Nanobody mutations against UPF0235 protein YM304_42320

The target is YM304_42320, a UPF0235 family protein from Ilumatobacter, and the binder is a 118-residue nanobody.

Target sequence: MAASDWWSATETGITMSIRATPGAKQSAVMEVGPDHVRIRLAARAVEGQANAALVAFVAKLCGVRKSAVTIRRGETSRIKLVAVDGIDAPPPTLT

Starting nanobody: QVQLQESGGGLVQAGGSLRLSCAASGTTVSTSQSGWYRQAPGKEREFVATITRRGRTNYADSVKGRFTISRDNAKNTVYLQMNSLKPEDTAVYYCAVNDLYKSRRAYWGQGTQVTVSS

Predicted complex (target, then binder):
């Protein structure tokens, strides 16, 4: 499988490029692509609700507290740069 | 060639304990993020615990206070101590090791069955 370009290491954890789509019945990873991970979210298409749902889902996926997950860029964009502190690499289910 | 060999699974009564081991060869646990995942029949593989290169641990809420991940760098082995086992812990348990010097991907073991009877 080709090398992943959707995540990078940081001093305190990782960042991941995520394309989030609200309005699903259940939050789930839809696709792991070369440039980003596609995630559907069980949340209304309201900015604050969708972002909160993304933070919660990523925290659970990575096994960290919600406070370790930050949307650094793209809060109003479908493709978001999400930081996750306290891990060295994404969950192996995504790699 | 990377190989991960899980062991320590089995049948245990509720309230009991098991210790799982994941012996690694062809990769180095001390420079890796390692973790345990589990899969019950008909369900997706779910996160249980991770340990980072620097030793930081993270746990799923369902196992906090009952399970402990650790490693022995000299033996190149990752452990999962499972205490106060419940029937809902029944699953195949897999270790995963991501050696950040070798690959951006994790390697997986073959799995070991844990069955907790009521």
């Amino acid at each position: 499988m080709a090398a992943s370009d959707w995540w990078s290491a940081t001093e305190t954890g990782i960042t991941m490029s995520i394309r989030a789509t609200p309005g699903a019945k259940q939050s789930a990873v839809m696709e792991v692509g070369p440039d980003h991970v596609r995630i559907r979210l069980a949340a209304r298409a309201v900015e604050g609700q969708a972002n909160a749902a993304l933070v919660a889902f990523v925290a659970k996926l990575c096994g960290v507290r919600k406070s370790a997950v930050t949307i650094r860029r793209g809060e109003t964009s479908r493709i978001k740069l999400v930081a996750v502190d306290g891990i060295d690499a994404p969950p192996p289910t995504l790699t | 060639q990377v190989q991960l060999q899980e062991s320590g699974g089995g049948l245990v009564q509720a309230g009991g304990s098991l210790r799982l081991s994941c012996a690694a060869s062809g990769t180095t646990v001390s420079t890796s993020q390692s973790g345990w995942y589990r899969q019950a029949p008909g369900k997706e593989r779910e996160f249980v615990a991770t340990i980072t290169r620097r030793g930081r641990t993270n746990y799923a809420d369902s196992v906090k206070g009952r399970f402990t991940i650790s490693r022995d760098n000299a033996k190149n082995t990752v452990y999962l101590q499972m205490n106060s086992l419940k029937p809902e812990d029944t699953a195949v348990y897999y270790c995963a090791v991501n050696d950040l010097y070798k690959s951006r991907r994790a390697y997986w073991g073959q799995g070991t069955q844990v069955t907790v009877s009521s």

The site centers on the target's C-terminal stretch, from Gly86 to Thr95, where a loop carrying Asp88 and Ala89 runs through a series of prolines into a short piece of helix. The Gly63 to Arg65 loop and the strand residue Trp7 lie nearby. Numbering is sequential along each chain and follows no antibody scheme. Every structure and binding outcome here is computed rather than measured.

1. The starting nanobody is the current lead, and the first mutation is Asn58His, in CDR2. Asn58 rests against the target's Gly63 and hydrogen bonds to the backbone of Gly86. The Asn58His form is predicted to grip the target more tightly. Histidine keeps that hydrogen bond and now lies against Val64 and Gly86. The ring probably offers these loops more surface than the amide while still satisfying the backbone. This design becomes the current lead.

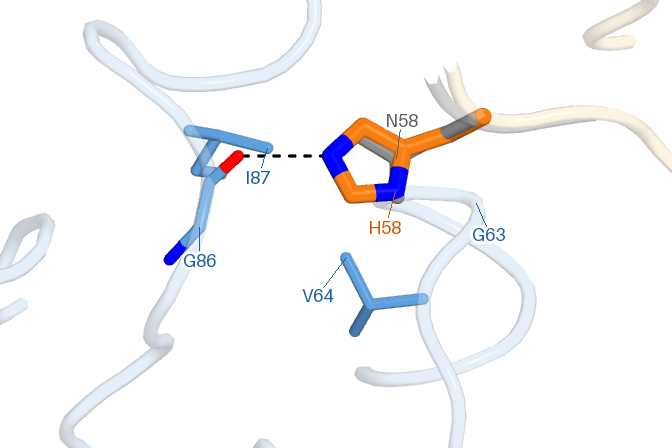
Asn58His beside the target's Gly63, Val64, Gly86 and Ile87, with the old side chain gray, the new one orange and target residues blue. Throughout, dashed lines are the polar contacts of just the one model drawn; a bond that most other predictions lack is treated as absent in the text.

2. Arg105Tyr changes a CDR3 residue that only grazes the target's Thr95. What it does, in the model, is reduce binding. The tyrosine settles against Thr95, but the neighboring binder residue Arg104 loses its contact with Trp7 and its hydrogen bonds to the backbone of Ser4 and Trp7. The ring may shift the loop without gaining enough in return. Arg105 stays.

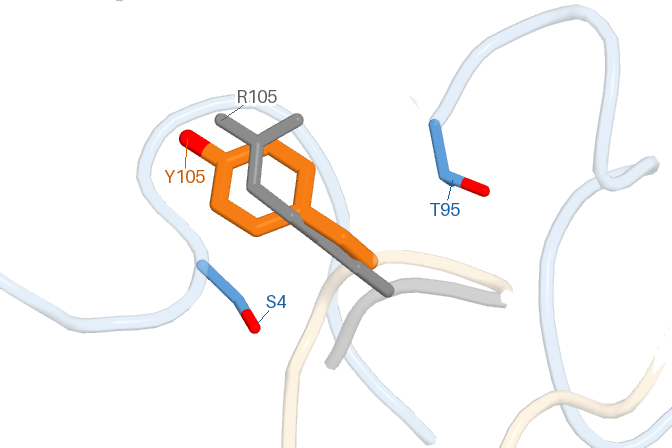
Arg105Tyr with the target's Ser4 and Thr95.

3. Arg104Val replaces the CDR3 arginine that leans on the target's Trp7 and bonds to the backbone of Ser4 and Trp7. For this variant, the predicted strength of binding shrinks. Valine touches Ala2, Ala3 and Ser4 instead, while the binder's Leu100 forms a backbone hydrogen bond with Ala2 and its Tyr101 meets Met1. Contacts with a chain end that is probably mobile may be worth little. The current lead is unchanged.

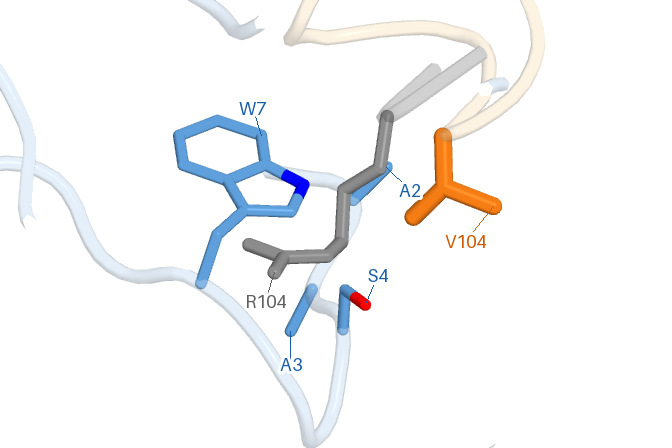
Arg104Val with the target's Ala2, Ala3, Ser4 and Trp7.

4. Ala96Met lengthens a side chain at the base of CDR3, where alanine sits against the target's Pro92. Set against the current lead, predicted binding is far worse, and the model cannot place the nanobody reliably. The binder's Tyr37, Ala106 and Trp108 also gather around Pro92, so methionine likely takes up room that the proline needs. Ala96 is kept.

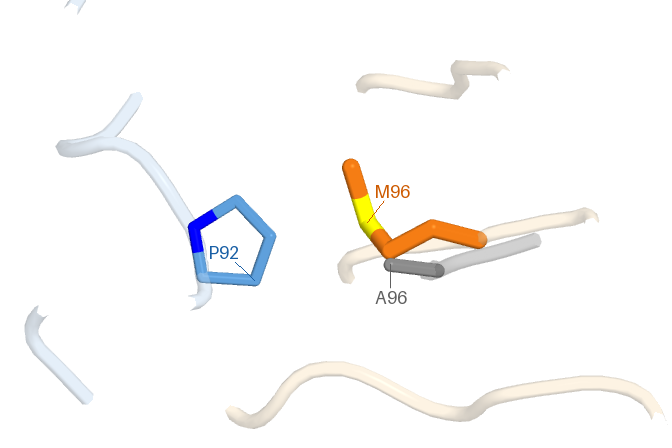
Ala96Met beside the target's Pro92.

5. Arg53Asp + Arg105His alters two arginines. Arg53, in CDR2, lies against the target's Asp88, making a salt bridge and a hydrogen bond from its own backbone, while Arg105 brushes Thr95. This form is expected to grip the target far less tightly, and no dependable binding arrangement emerges. Placing a carboxylate beside Asp88 is the obvious suspect, but the effects of the two mutations cannot be separated. Neither is retained.

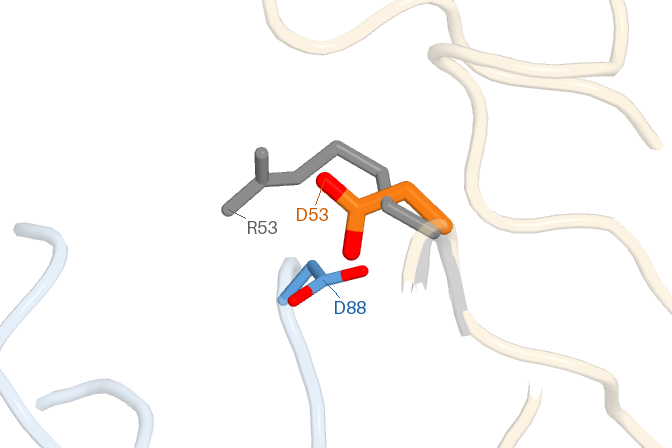
Arg53Asp near the target's Asp88, with the variant laid onto the earlier design's pose.

6. Ser103Gly + Arg104Gly removes two adjacent CDR3 side chains. Ser103 has no lasting contact with the target, and Arg104 engages Ser4 and Trp7. What the pair does, by prediction, is boost binding. Both glycines skim Trp7, and Gly104 also grazes Ala89 and Thr95. The binder's Asn98 now lies against Ala89 and Pro92 and hydrogen bonds to Thr95, although Arg53 loses its packing and salt bridge with Asp88, and Ala106 loses a backbone hydrogen bond to Thr95. Glycine allows backbone shapes that arginine and valine resist, which may let CDR3 fit closer to the target's C-terminal stretch. Neither mutation can take the credit alone. Both join His58 in the new current lead.

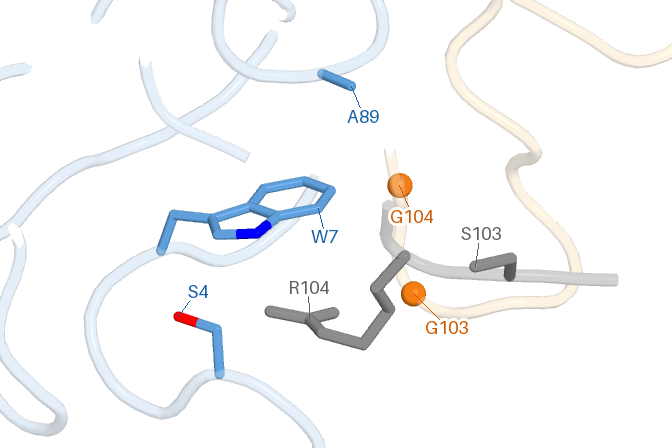
Ser103Gly + Arg104Gly with the target's Ser4, Trp7 and Ala89.

7. Arg53Leu acts on a residue whose steady contact is now just its backbone hydrogen bond to the target's Asp88. For this variant, the computed strength of binding shrinks sharply. Leucine preserves that bond, and the only loss is the packing of the binder's Gln33 against Asp88, which hardly explains so large a drop. A positive charge near Asp88 may help even without a fixed salt bridge, a reading that also fits the earlier aspartate design. Arg53 stays.

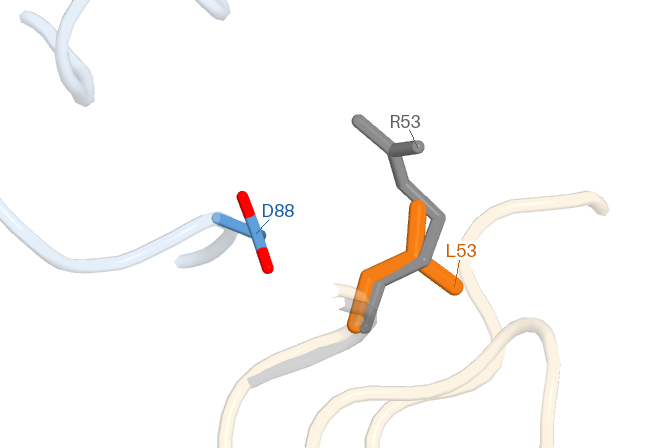
Arg53Leu beside the target's Asp88.

8. Ala106Ile enlarges a CDR3 alanine that touches the target's Pro92 and Thr95. The prediction comes out far worse than for the current lead, with no trustworthy model of the complex. A branched side chain probably crowds the spot where the target's C-terminus rests, so the mutation is dropped.

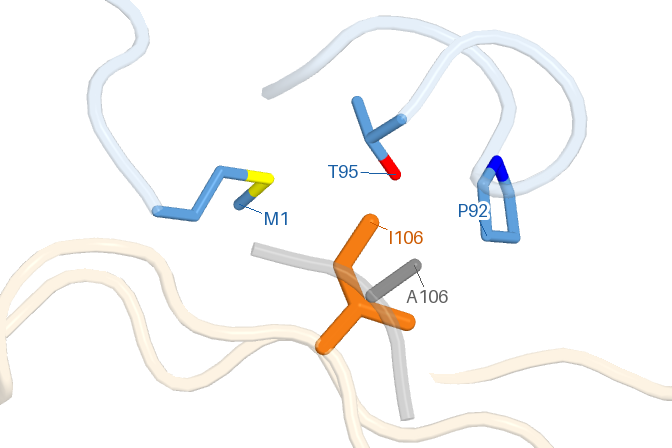
Ala106Ile with the target's Met1, Pro92 and Thr95.

9. Gln33Leu is in CDR1, where glutamine lies against the target's Asp88 and Ala89 and hydrogen bonds to the backbone of both. The Gln33Leu form is predicted to hold the target far less tightly, and its position on the target becomes uncertain. Leucine is similar in size but has no polar tip, so it would likely cover those backbone groups without satisfying them. Gln33 is kept.

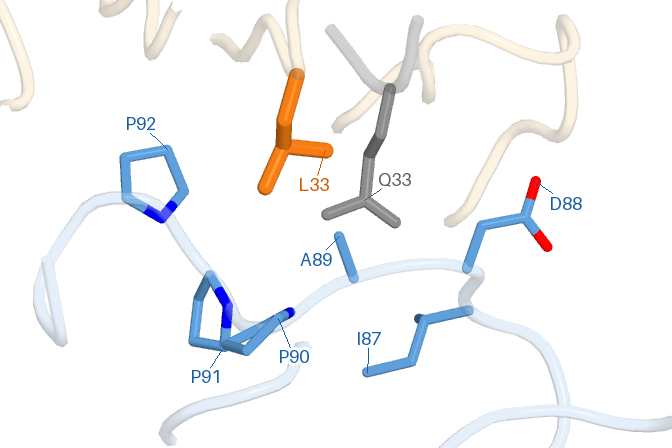
Gln33Leu alongside the target's stretch from Ile87 to Pro92.

10. Ala96Ile returns to the alanine that meets the target's Pro92. Its modeled effect is to reduce binding greatly. Isoleucine still touches Pro92, and Arg53 regains its salt bridge with Asp88, but the binder's Asn98 loses its hold on Ala89, Pro92 and Thr95. The added bulk seems to push the target's tail away from CDR3, in keeping with the methionine result. The current lead stands.

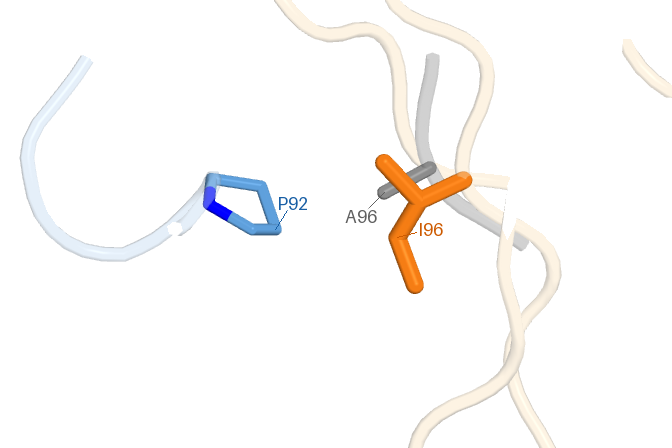
Ala96Ile beside the target's Pro92.

11. Thr52Ala trims a CDR2 residue in light contact with the target's Gly86, Ile87 and Asp88. For this variant, the expected strength of binding falls. Alanine still grazes Gly86 and Asp88, but Gln33 no longer packs against Asp88, and His58 loses its hydrogen bond to Gly86. Threonine may work mainly by bracing these binder neighbors, and it is retained.

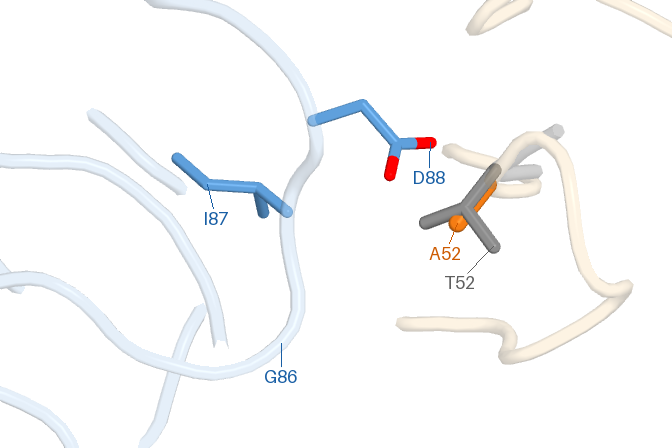
Thr52Ala with the target's Gly86, Ile87 and Asp88.

12. Gln33Leu + Gly104Arg replaces the glutamine bonded to the backbone of the target's Asp88 and Ala89, and restores arginine where glycine skims Trp7, Ala89 and Thr95. Relative to the current lead, computed binding is far worse, and the model finds no convincing placement. Gln33Leu does as much by itself, so we learn only that arginine at 104 does not rescue it. Both mutations are dropped.

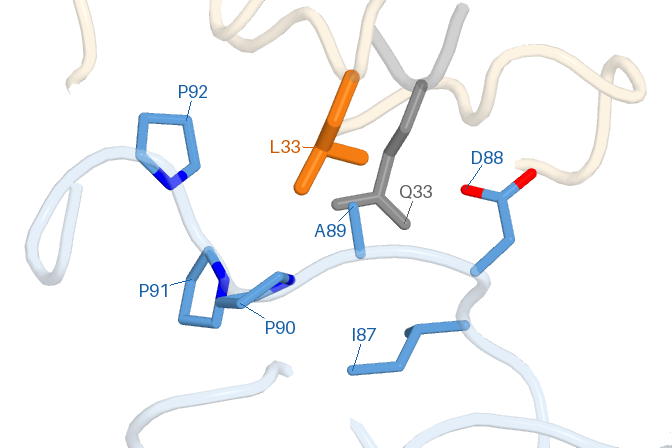
Gln33Leu in the double mutant, with the target's Ile87 through Pro92.

13. Arg56Tyr + Arg105Tyr changes CDR2's Arg56, which rests on the target's Gly86, and CDR3's Arg105, which now has no persistent contact. This form is predicted to grip the target less tightly. Tyr56 finds no steady partner, and Tyr105 reaches Met1. Trading Gly86 for the chain's N-terminal tip may be a poor exchange, but Arg105Tyr was also unfavorable alone in an earlier lead, so position 56 cannot be singled out. Both arginines stay.

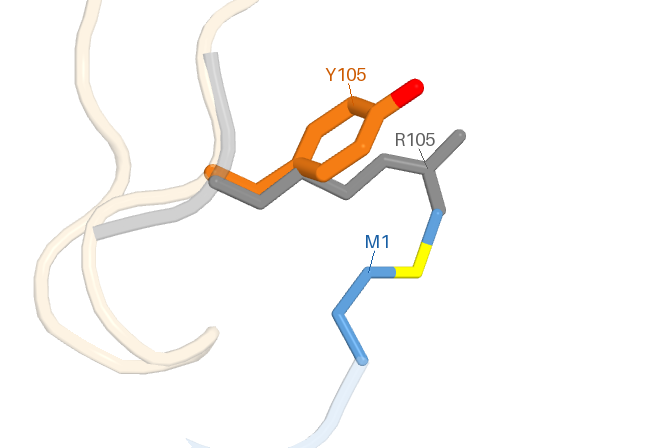
Arg105Tyr in the double mutant, beside the target's Met1.

14. Asn98Arg replaces the CDR3 asparagine that touches the target's Ala89 and Pro92 and hydrogen bonds to Thr95. What it does, in the calculation, is cut binding sharply. Arginine keeps the Ala89 contact and bonds to the backbone of Pro90 and Pro91, but gives up Pro92 and Thr95. The binder's Gln33 also stops packing against Asp88, and its Tyr37 against Thr93. The long side chain probably unseats the tail, at a cost its new bonds cannot repay. Asn98 is kept.

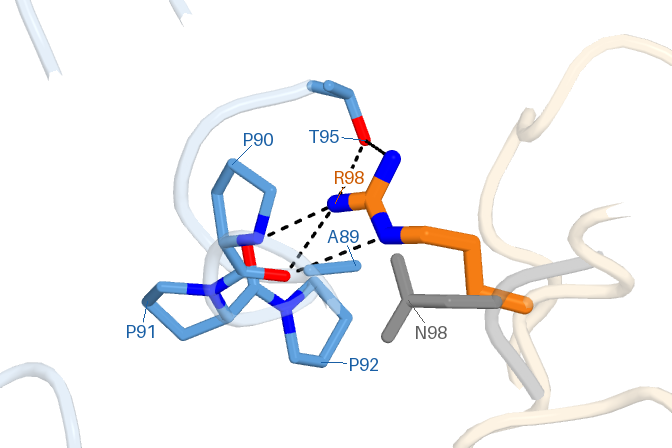
Asn98Arg with the target's Ala89, Pro90, Pro91, Pro92 and Thr95.

15. Gln33Val puts a short, branched residue in place of the glutamine that packs against and bonds to the target's Asp88 and Ala89. For this variant, the predicted strength of binding shrinks drastically, and no reliable complex results. Like leucine, valine has no side-chain group for hydrogen bonding, which suggests that the amide is what matters. The current lead is unchanged.

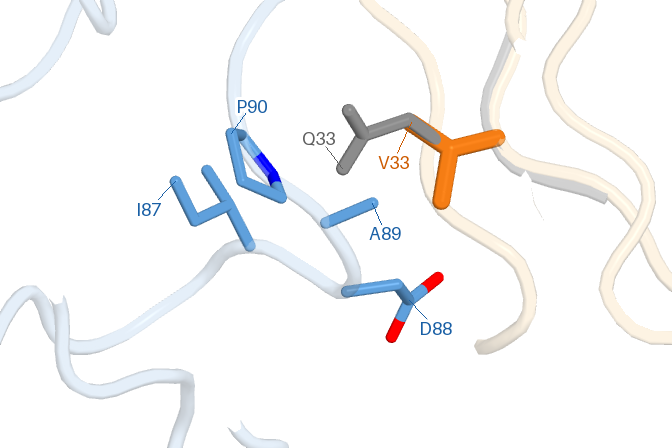
Gln33Val with the target's Ile87 through Pro90, the variant laid onto the earlier design's pose.

16. Tyr59Lys changes a CDR2 residue that just brushes the target's Gly63. Compared with the current lead, predicted binding is about the same. Lysine makes no regular contact, the Arg53 salt bridge with Asp88 returns, and the binder's Tyr37 slips off Thr93. Position 59 appears to be peripheral, and with no clear gain Tyr59 stays.

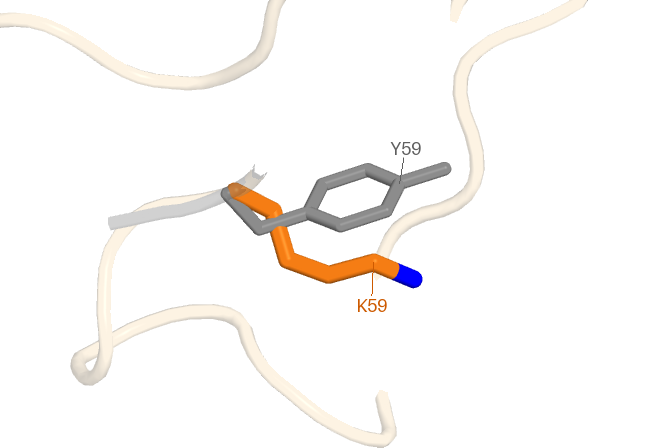
Tyr59Lys, with no target residue close enough to be drawn.

The best design overall is Asn58His + Ser103Gly + Arg104Gly, from design 6. It is predicted to bind far better than the starting nanobody, although confidence in its modeled interface is only moderate.

Final nanobody: QVQLQESGGGLVQAGGSLRLSCAASGTTVSTSQSGWYRQAPGKEREFVATITRRGRTHYADSVKGRFTISRDNAKNTVYLQMNSLKPEDTAVYYCAVNDLYKGGRAYWGQGTQVTVSS

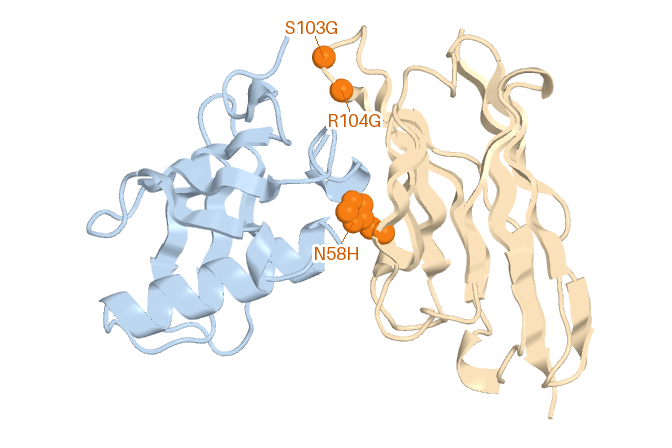
The whole final complex, with the target pale blue, the binder pale orange and the side chains that differ from the start as orange spheres.

The predictions favor a binder that hydrogen bonds to the exposed backbone of the target's Gly86 to Ala89 loop and leaves room for Pro92. Along the loop, that means glutamine at binder position 33 and histidine at 58, with Thr52 apparently supporting them and arginine at 53 near Asp88. Around the target's Pro92, they favor alanine at binder positions 96 and 106 and a compact, polar asparagine at 98 that reaches Thr95. The framework's Tyr37 and Trp108 complete that seat and Phe47 covers the target's Gly63, though these aromatics were never varied. Glycines at 103 and 104 are favored as a pair, while position 59 tolerates lysine.

The predictions argue against hydrophobic replacements at 33 or 53, larger side chains at 96, 98 or 106, valine at 104 and tyrosine at 105. Extra contacts with the target's N-terminal tip bring no predicted gain in any design that makes them.